# Shaping a minibinder against a head-to-tail adaptor

This site on a head-to-tail adaptor poses a mixed chemical problem. An extended segment exposes backbone groups that need hydrogen-bonding partners, while nearby aromatic and aliphatic side chains lie among charged ones. A binder must cover the nonpolar surface without stranding polar groups away from water.

Target sequence: MAVVQLASQEDVEAAFGRDLTPEEEERVGAILDKASELFRLASGQQFTPGRSTSRIKVNGGRAFLRQKPVTVIHTVTDDRGDDVPFELSPRWLTVPRISHEFVNVDYSHGGDVPDLVRLTIADVTRQVLSINPNAAEGVTQYSATTGPFTDQYTYATWAQGGATRLAPDDLAVAHSFRLRVPNVWVPS

Starting minibinder, 89 residues: GKSLEIEIKFDKDGNIYVKADNGKTVYLKLESIERDGYFLTYYYTVFAGNREYKAELYTNEVIDIKEQLIEQVEQLLIQIAFFDEEEQQ

Predicted complex (target, then binder):
Amino acid sequence: MAVVQLASQEDVEAAFGRDLTPEEEERVGAILDKASELFRLASGQQFTPGRSTSRIKVNGGRAFLRQKPVTVIHTVTDDRGDDVPFELSPRWLTVPRISHEFVNVDYSHGGDVPDLVRLTIADVTRQVLSINPNAAEGVTQYSATTGPFTDQYTYATWAQGGATRLAPDDLAVAHSFRLRVPNVWVPS
Amino acid sequence: GKSLEIEIKFDKDGNIYVKADNGKTVYLKLESIERDGYFLTYYYTVFAGNREYKAELYTNEVIDIKEQLIEQVEQLLIQIAFFDEEEQQ
């Protein structure tokens, strides 16, 4: 299965303000693949069209679908495999109140990649293509001697390893798409 | 059938008023906001009929905070069983 990239080479070129060099063109596909994969893992969202089957706890006749936007509900079944009537709203799936503890939902989701996601992946890819070769090789300290002087370099932790990585600000963008549930309790 | 419809409104102080078609209401009084970088945690005292709760709603400045709070309120309503019962009193 090929990775569906969250941004294109053209998006990366726009982030640079120029065309890629031939060497950059040879690398950009793999970097876009990896950045897209990392962003999906960090966000918990697919963004592009996909289909999932999930066993979801029902609370008060409501089930919360993890992937968004929801495009088609194919089936909703109980643990016995019997069809469960349902109604889809923008926020949740509604099922009968005399309901099962869980439902199994087969649904399609995703669509156009949000501009913020596309631009973030393009910028991550630009930054990776721009990494100093020593940082790309995982150098944590670099020493060079020129006459009576010695130069030392320490690279930021996120640049270590040389592979495609999400910087803290890019992780924050990815995390902004995570499904979050409020914490609610009775005061003591 | 259609799900129970709700209306969610904010006042200028950040308090949140929920009203449902069946007349049920919830009021969320904003107590404080805690920041950690781009992330904001909104602390509320929640009044739902005779019941009182505390709540932490999790947002960030990357996307529209109001929409995030609305989604969190909807999840809160599920957690407090707002939709579960036509109470038989």
């Amino acid at each position: 299965m090929a990775v569906v990239q969250l941004a294109s080479q053209e998006d990366v070129e726009a982030a640079f303000g120029r065309d890629l060099t031939p060497e950059e063109e040879e690398r950009v596909g793999a970097i876009l693949d990896k950045a897209s994969e990392l962003f999906r893992l960090a966000s918990g969202q697919q963004f592009t069209p996909g289909r999932s089957t999930s066993r979801i706890k029902v609370n008060g006749g409501r089930a919360f679908l993890r992937q968004k936007p929801v495009t088609v509900i194919h089936t909703v079944t109980d643990d016995r495999g019997d069809d469960v009537p349902f109604e889809l709203s923008p926020r949740w799936l509604t099922v009968p109140r005399i309901s099962h503890e869980f439902v199994n939902v087969d649904y399609s989701h995703g669509g156009d990649v949000p501009d913020l996601v596309r631009l973030t992946i393009a910028d991550v890819t630009r930054q990776v293509l721009s990494i100093n070769p020593n940082a790309a090789e995982g150098v944590t300290q670099y020493s060079a001697t020129t006459g009576p002087f010695t130069d030392q370099y320490t690279y930021a932790t996120w640049a270590q390893g040389g592979a495609t990585r999400l910087a803290p600000d890019d992780l924050a963008v990815a995390h902004s798409f995570r499904l979050r549930v409020p914490n609610v309790w009775v005061p003591s | 059938g259609k799900s129970l419809e709700i209306e969610i409104k904010f006042d200028k102080d950040g308090n949140i008023y929920v009203k449902a078609d069946n007349g049920k209401t919830v009021y969320l009084k904003l107590e404080s906001i805690e920041r950690d970088g781009y992330f904001l945690t909104y602390y509320y005292t929640v009044f739902a009929g005779n019941r009182e709760y505390k709540a932490e709603l999790y947002t960030n400045e990357v996307i529209d905070i109001k929409e995030q709070l609305i989604e969190q309120v909807e999840q809160l309503l599920i957690q407090i069983a707002f939709f579960d019962e036509e109470e038989q009193q």

All structures here are modelled, and all effects on binding are predicted by scoring them rather than measured. Each candidate alters the working design, the best binder so far, and is compared with it.

## I63→K

Binder loop residue I63 only grazes target L116 and S176. Replacing it with lysine is predicted to improve binding. K63 hydrogen-bonds to the backbone of target S176, probably giving the loop a polar anchor that a hydrocarbon side chain cannot supply. This candidate becomes the working design.

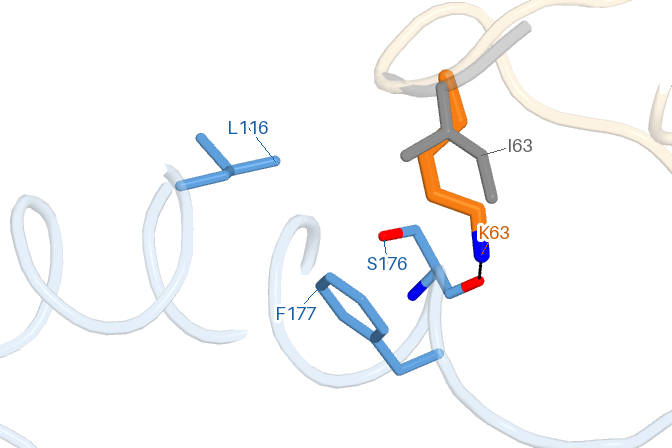
I63→K beside target L116, S176 and F177, with the old side chain gray, the new one orange and target residues blue. Each close-up shows one of several predicted models, with close polar atoms joined by dashes; the text counts only contacts that most of the models share.

## E56→F, Y58→K and L76→P

On binder strand 5, E56 pairs with the backbone of target N183, and Y58 lies along target R180 to P182. Helix residue L76 touches target V184. The candidate is far inferior by the score and has no reliable pose. Proline may disrupt the helix, though its effect is not isolated.

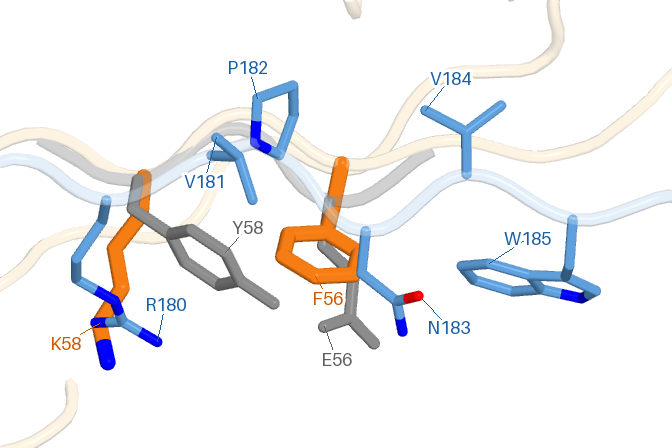
Y58→K and E56→F, overlaid on the earlier pose along target R180 to W185.

## G1→L, A55→Q and K63→M

The binder's terminal G1 skims target E87, strand residue A55 skims target N183 to W185, and K63 bonds to target S176. These substitutions are expected to reduce affinity sharply. No dependable pose emerges; crowding at position 55 or loss of the lysine's bond could contribute.

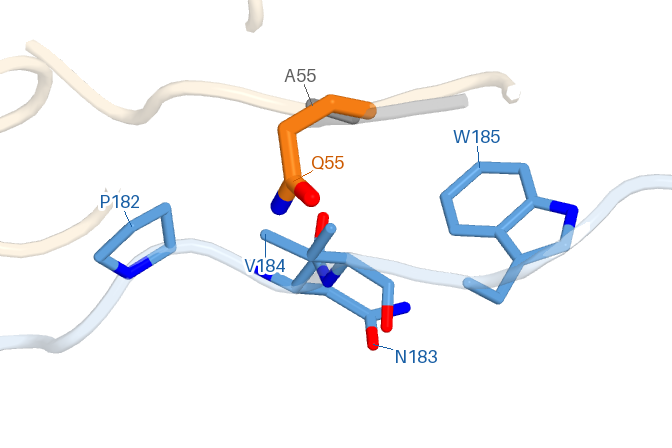
A55→Q, overlaid on the earlier pose near target P182 to W185.

## Q72→M, F83→S and D84→T

Binder helix residue Q72 bonds to the backbone of target R180. In the following loop, F83 rests against target R62 and W92, and D84 brushes target G60. The modelled interaction gets much weaker, and the binder cannot be placed with confidence. Removing an amide and an aromatic ring together may cost too much.

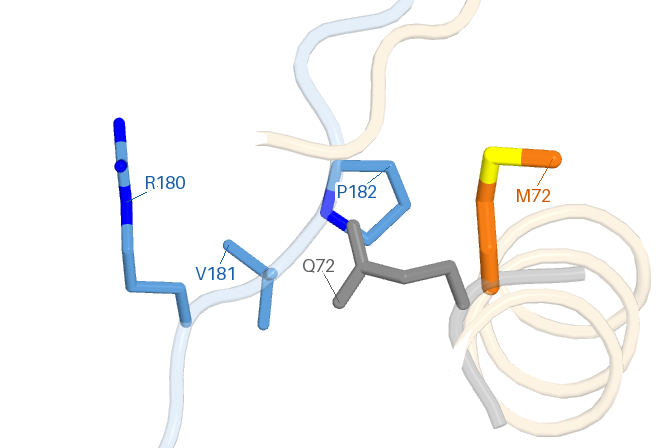
Q72→M, overlaid on the earlier pose near target R180, V181 and P182.

## E56→L, L57→I and Q75→L

Binder strand residue E56 contacts target N183 and W185, L57 meets target P182, and helix residue Q75 touches target F64 and P182. Predicted binding is essentially unchanged, so the working design stays. L56 retains the backbone pairing, which needs no particular side chain; L75 keeps glutamine's neighbours, while I57 loosens its contact.

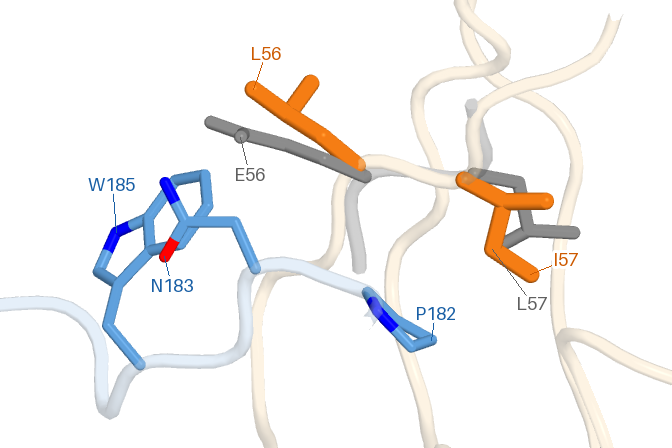
E56→L and L57→I beside target P182, N183 and W185.

## F39→E, N60→Y and I78→A

In the binder's sheet, F39 touches target A172 and H175, and N60 touches target S176. Helix residue I78 meets target N59. The combination is predicted to improve binding greatly and becomes the working design.

E39 forms a salt bridge with target R180, while Y60 covers target A172, H175 and S176, apparently taking over the old phenylalanine's job. A78 fits against target N59, R62 and F64, perhaps letting the helix settle closer. The credit belongs to the set.

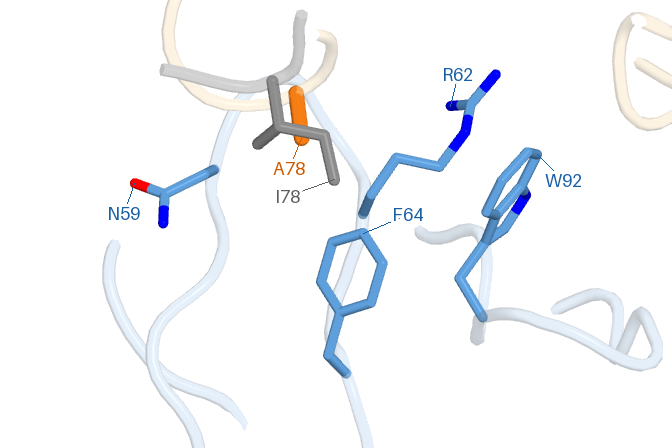
I78→A among target N59, R62, F64 and W92.

## K2→R, Y60→A and F83→L

Binder K2 grazes target E87, Y60 covers target A172, H175 and S176, and F83 meets target R62 and W92. The candidate is level by the score and is not kept. R2 and L83 lack lasting contacts and A60 loses target H175, but new bonds, including one from binder E39 to that histidine, may compensate.

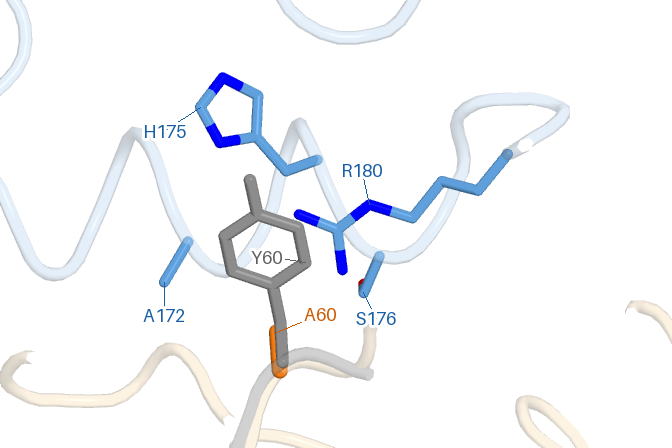
Y60→A near target A172, H175, S176 and R180.

## E74→R

Binder helix residue E74 lies against target W92 and forms a salt bridge with target R91. Reversing its charge is predicted to impair binding severely. R74 puts a positive charge beside that arginine, so repulsion is the likely cause, even though binder E71 takes up the salt bridge.

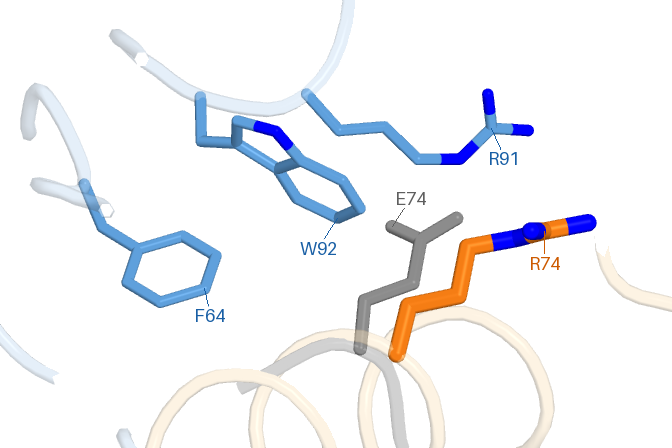
E74→R beside target F64, R91 and W92.

## Y38→D, Y58→D and F83→Y

Binder loop residue Y38 bonds to target D169, Y58 rests on target R180 and P182, and F83 touches target R62 and W92. Expected affinity holds steady, and the working design remains. D38 approaches the like-charged target D169 and binder E39 loses its salt bridge, costs possibly offset by new hydrogen bonds from binder D58 and Q68 to target R180.

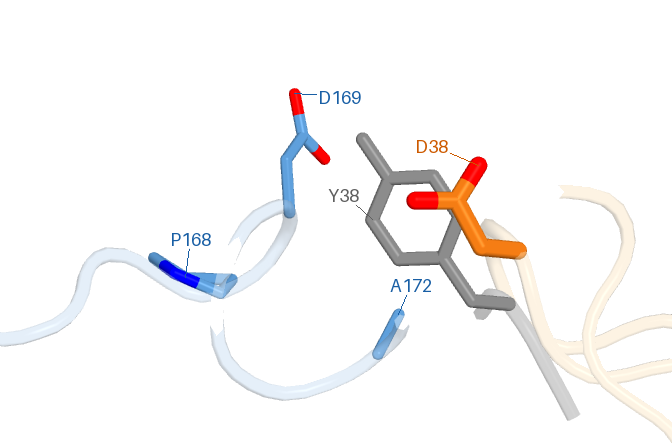
Y38→D near target P168, D169 and A172.

## E56→A, Q75→F and A78→R

Binder E56 lies against target N183 and W185, Q75 bonds to the backbone of target R180, and A78 sits by target R62 and F64. The modelled interaction gets weaker. F75 reaches more nonpolar surface, including target L179 and V181, but A56 keeps only its backbone bond. R78 presses against target R62, where repulsion plausibly outweighs any gain.

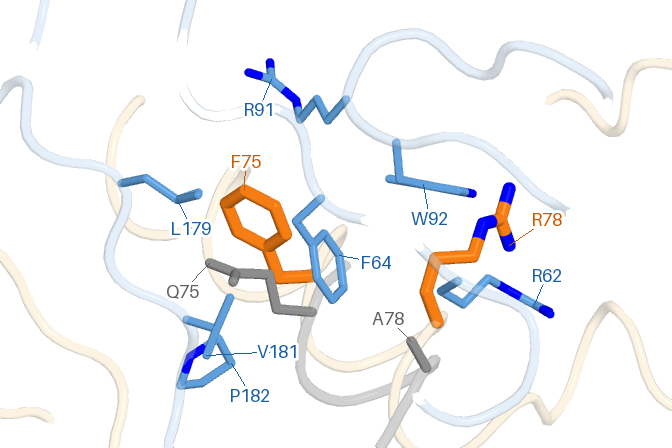
Q75→F and A78→R among target R62, F64, W92, L179, V181 and P182.

## Y38→F

Binder Y38 contacts target D169 and A172, hydrogen-bonding to the aspartate. Removing its hydroxyl leaves predicted binding about the same. F38 touches both residues without the bond, suggesting that this bond adds little. The working design keeps tyrosine.

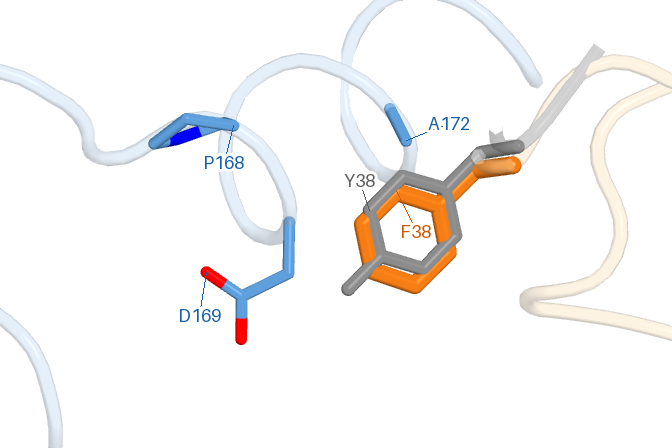
Y38→F beside target P168, D169 and A172.

## I6→V

On the binder's first strand, I6 only just reaches target R91. Valine is equivalent by the score and is not adopted. The shorter side chain has no persistent target contact, consistent with a peripheral position.

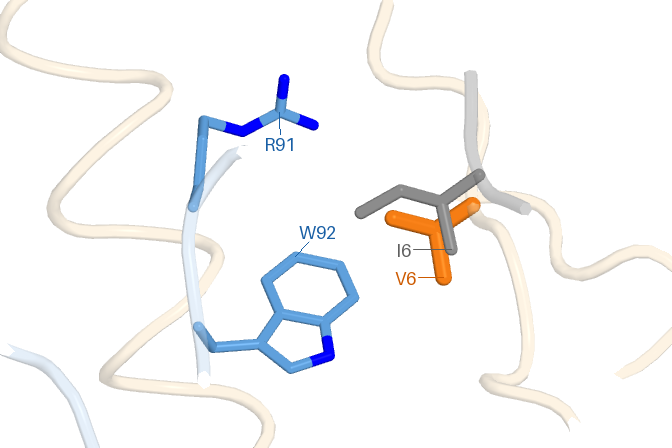
I6→V near target R91 and W92.

## K2→R, S3→K and I70→Y

Binder K2 and S3 lightly touch the surface around target E87, while helix residue I70 has no regular target partner. The substitutions are expected to reduce affinity. R2 makes no stable contact, K3 skims target S89, and Y70 meets target R91. Binder F83 loses target W92, but the contacts offer no clear explanation.

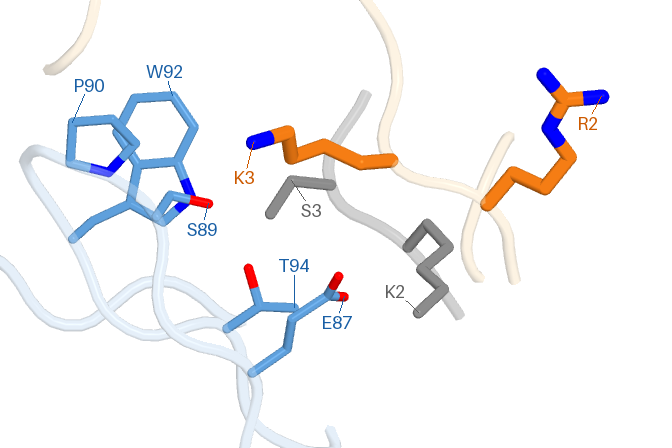
S3→K and K2→R near target E87, S89, W92 and T94.

## K54→F, A55→G and E56→F

Binder K54 and E56 pair with the backbones of target W185 and N183, respectively, and A55 makes light contact between them. The candidate is far inferior by the score. Both phenylalanines preserve the pairing, though binder E52 loses target P187. Flexible glycine may destabilize the strand, a cost that contacts would not reveal.

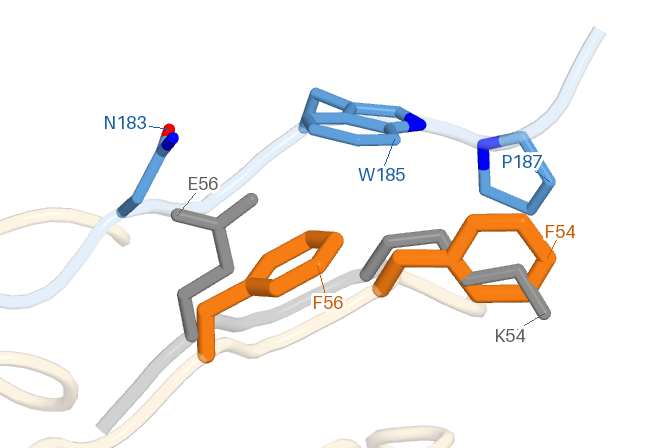
K54→F and E56→F along target N183, W185 and P187.

## Q75→M, L76→A and Q79→I

On the binder helix, Q75 and Q79 bond to the backbones of target R180 and P182, respectively, and L76 touches target V184. The substitutions are expected to enhance affinity, and all three enter the working design.

M75 contacts target F64, W92 and P182; A76 meets target P182; and I79 spans target F64, P182 and V184. Burying this nonpolar patch probably repays the lost hydrogen bonds. Binder E71 also forms salt bridges with target K68 and R91, as binder E74 gives up its own.

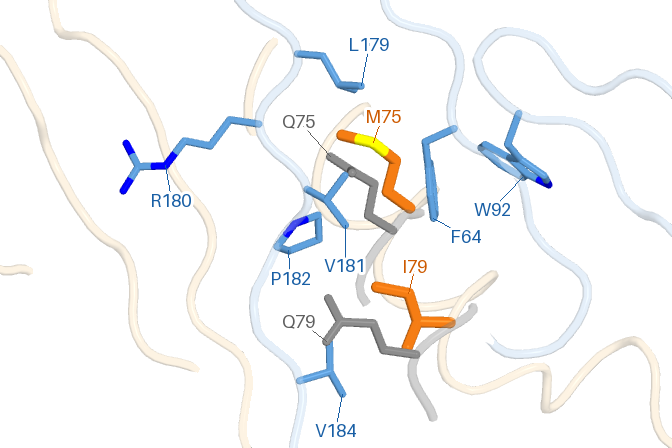
Q75→M and Q79→I among target F64, W92, P182 and V184.

## K54→E, E71→D and A78→L

Binder K54 pairs with target W185, E71 bridges target K68 and R91, and A78 sits against target R62 and W92. The modelled interaction gets much weaker. E54 keeps the pairing, but the shorter D71 loses target K68. L78 adds target F64 while binder E74 and M75 lose target W92, suggesting that its bulk displaces neighbours.

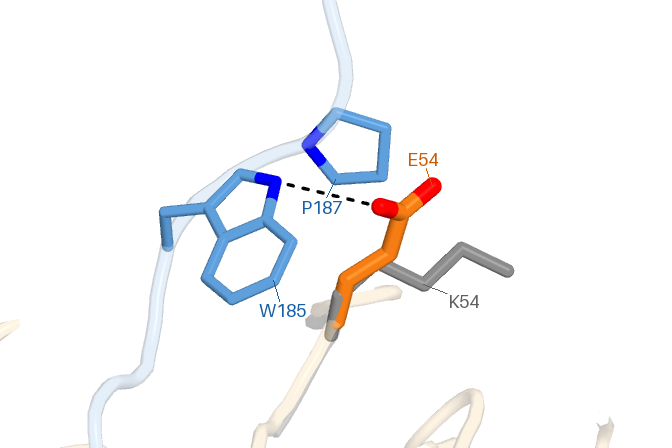
K54→E beside target W185 and P187.

## L57→Y, V62→F and E71→Q

Binder L57 touches target P182, loop residue V62 meets target A172 and V173, and E71 pairs with target K68 and R91. The changes are predicted to impair binding greatly. F62 adds target S176, but Y57 loses its contact and neutral Q71 forms neither salt bridge. Either loss could matter.

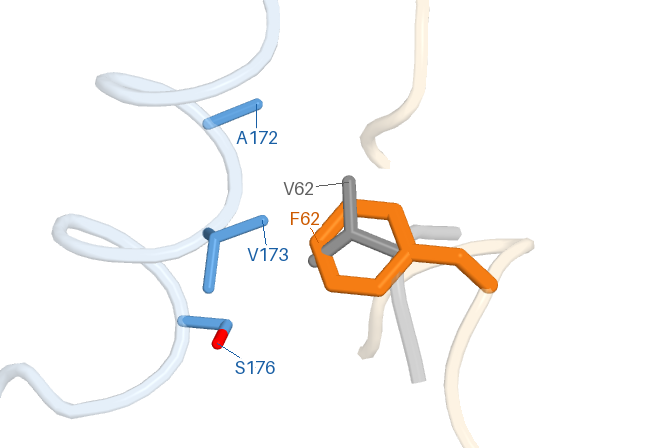
V62→F near target A172, V173 and S176.

## Y58→L, Q72→A and I79→A

Binder Y58, Q72 and I79 all surround target P182, with Q72 also bonding to the backbone of target R180. The candidate is far inferior by the score. L58 touches only target R180, neither alanine holds a contact, and the pose shifts. Shortening all three likely removes support that positions the binder.

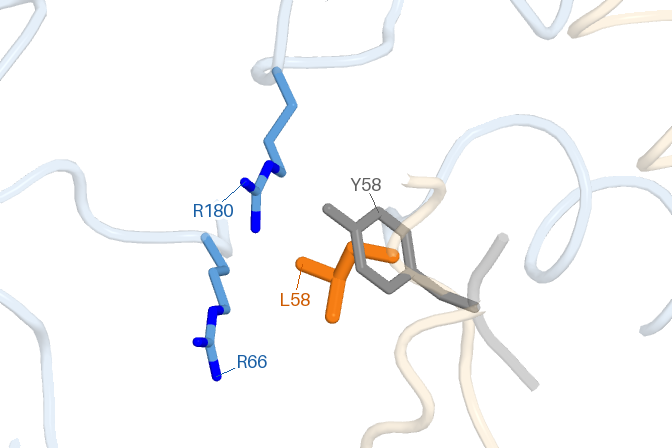
Y58→L near target R66 and R180, with the earlier binder overlaid on the new pose.

## The resulting design and what the target favors

The best design carries F39→E, N60→Y, I63→K, Q75→M, L76→A, I78→A and Q79→I. It is far superior to the start by the score, and its interface is predicted with confidence.

Final sequence: GKSLEIEIKFDKDGNIYVKADNGKTVYLKLESIERDGYELTYYYTVFAGNREYKAELYTYEVKDIKEQLIEQVEMALAIIAFFDEEEQQ

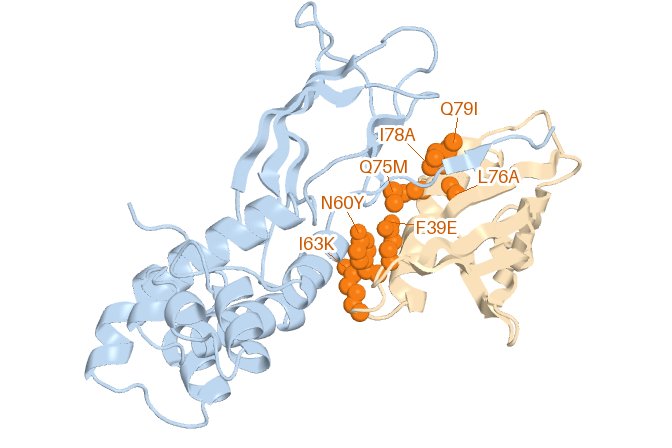
The final complex, with the target pale blue, the binder pale orange and side chains that differ from the start as orange spheres.

The predictions favor a binder strand whose positions 54 and 56 pair with the backbones of target W185 and N183. Beside it, they favor a helix with nonpolar side chains at 75 and 79 over target F64 and P182, a small residue at 78, and a hydrogen-bonding one at 72. Binder glutamates at 39 and 71 complement target R180, K68 and R91. Binder Y58 covers target R180 to P182, while binder Y60 and K63 engage the helix around target S176.

Binder positions 6 and 38 appear tolerant. The predictions disfavor positive charge at 74 and, less certainly because the substitutions come in groups, bulk at 78, proline in the helix, glycine in the paired strand, and trimming the side chains that surround target P182.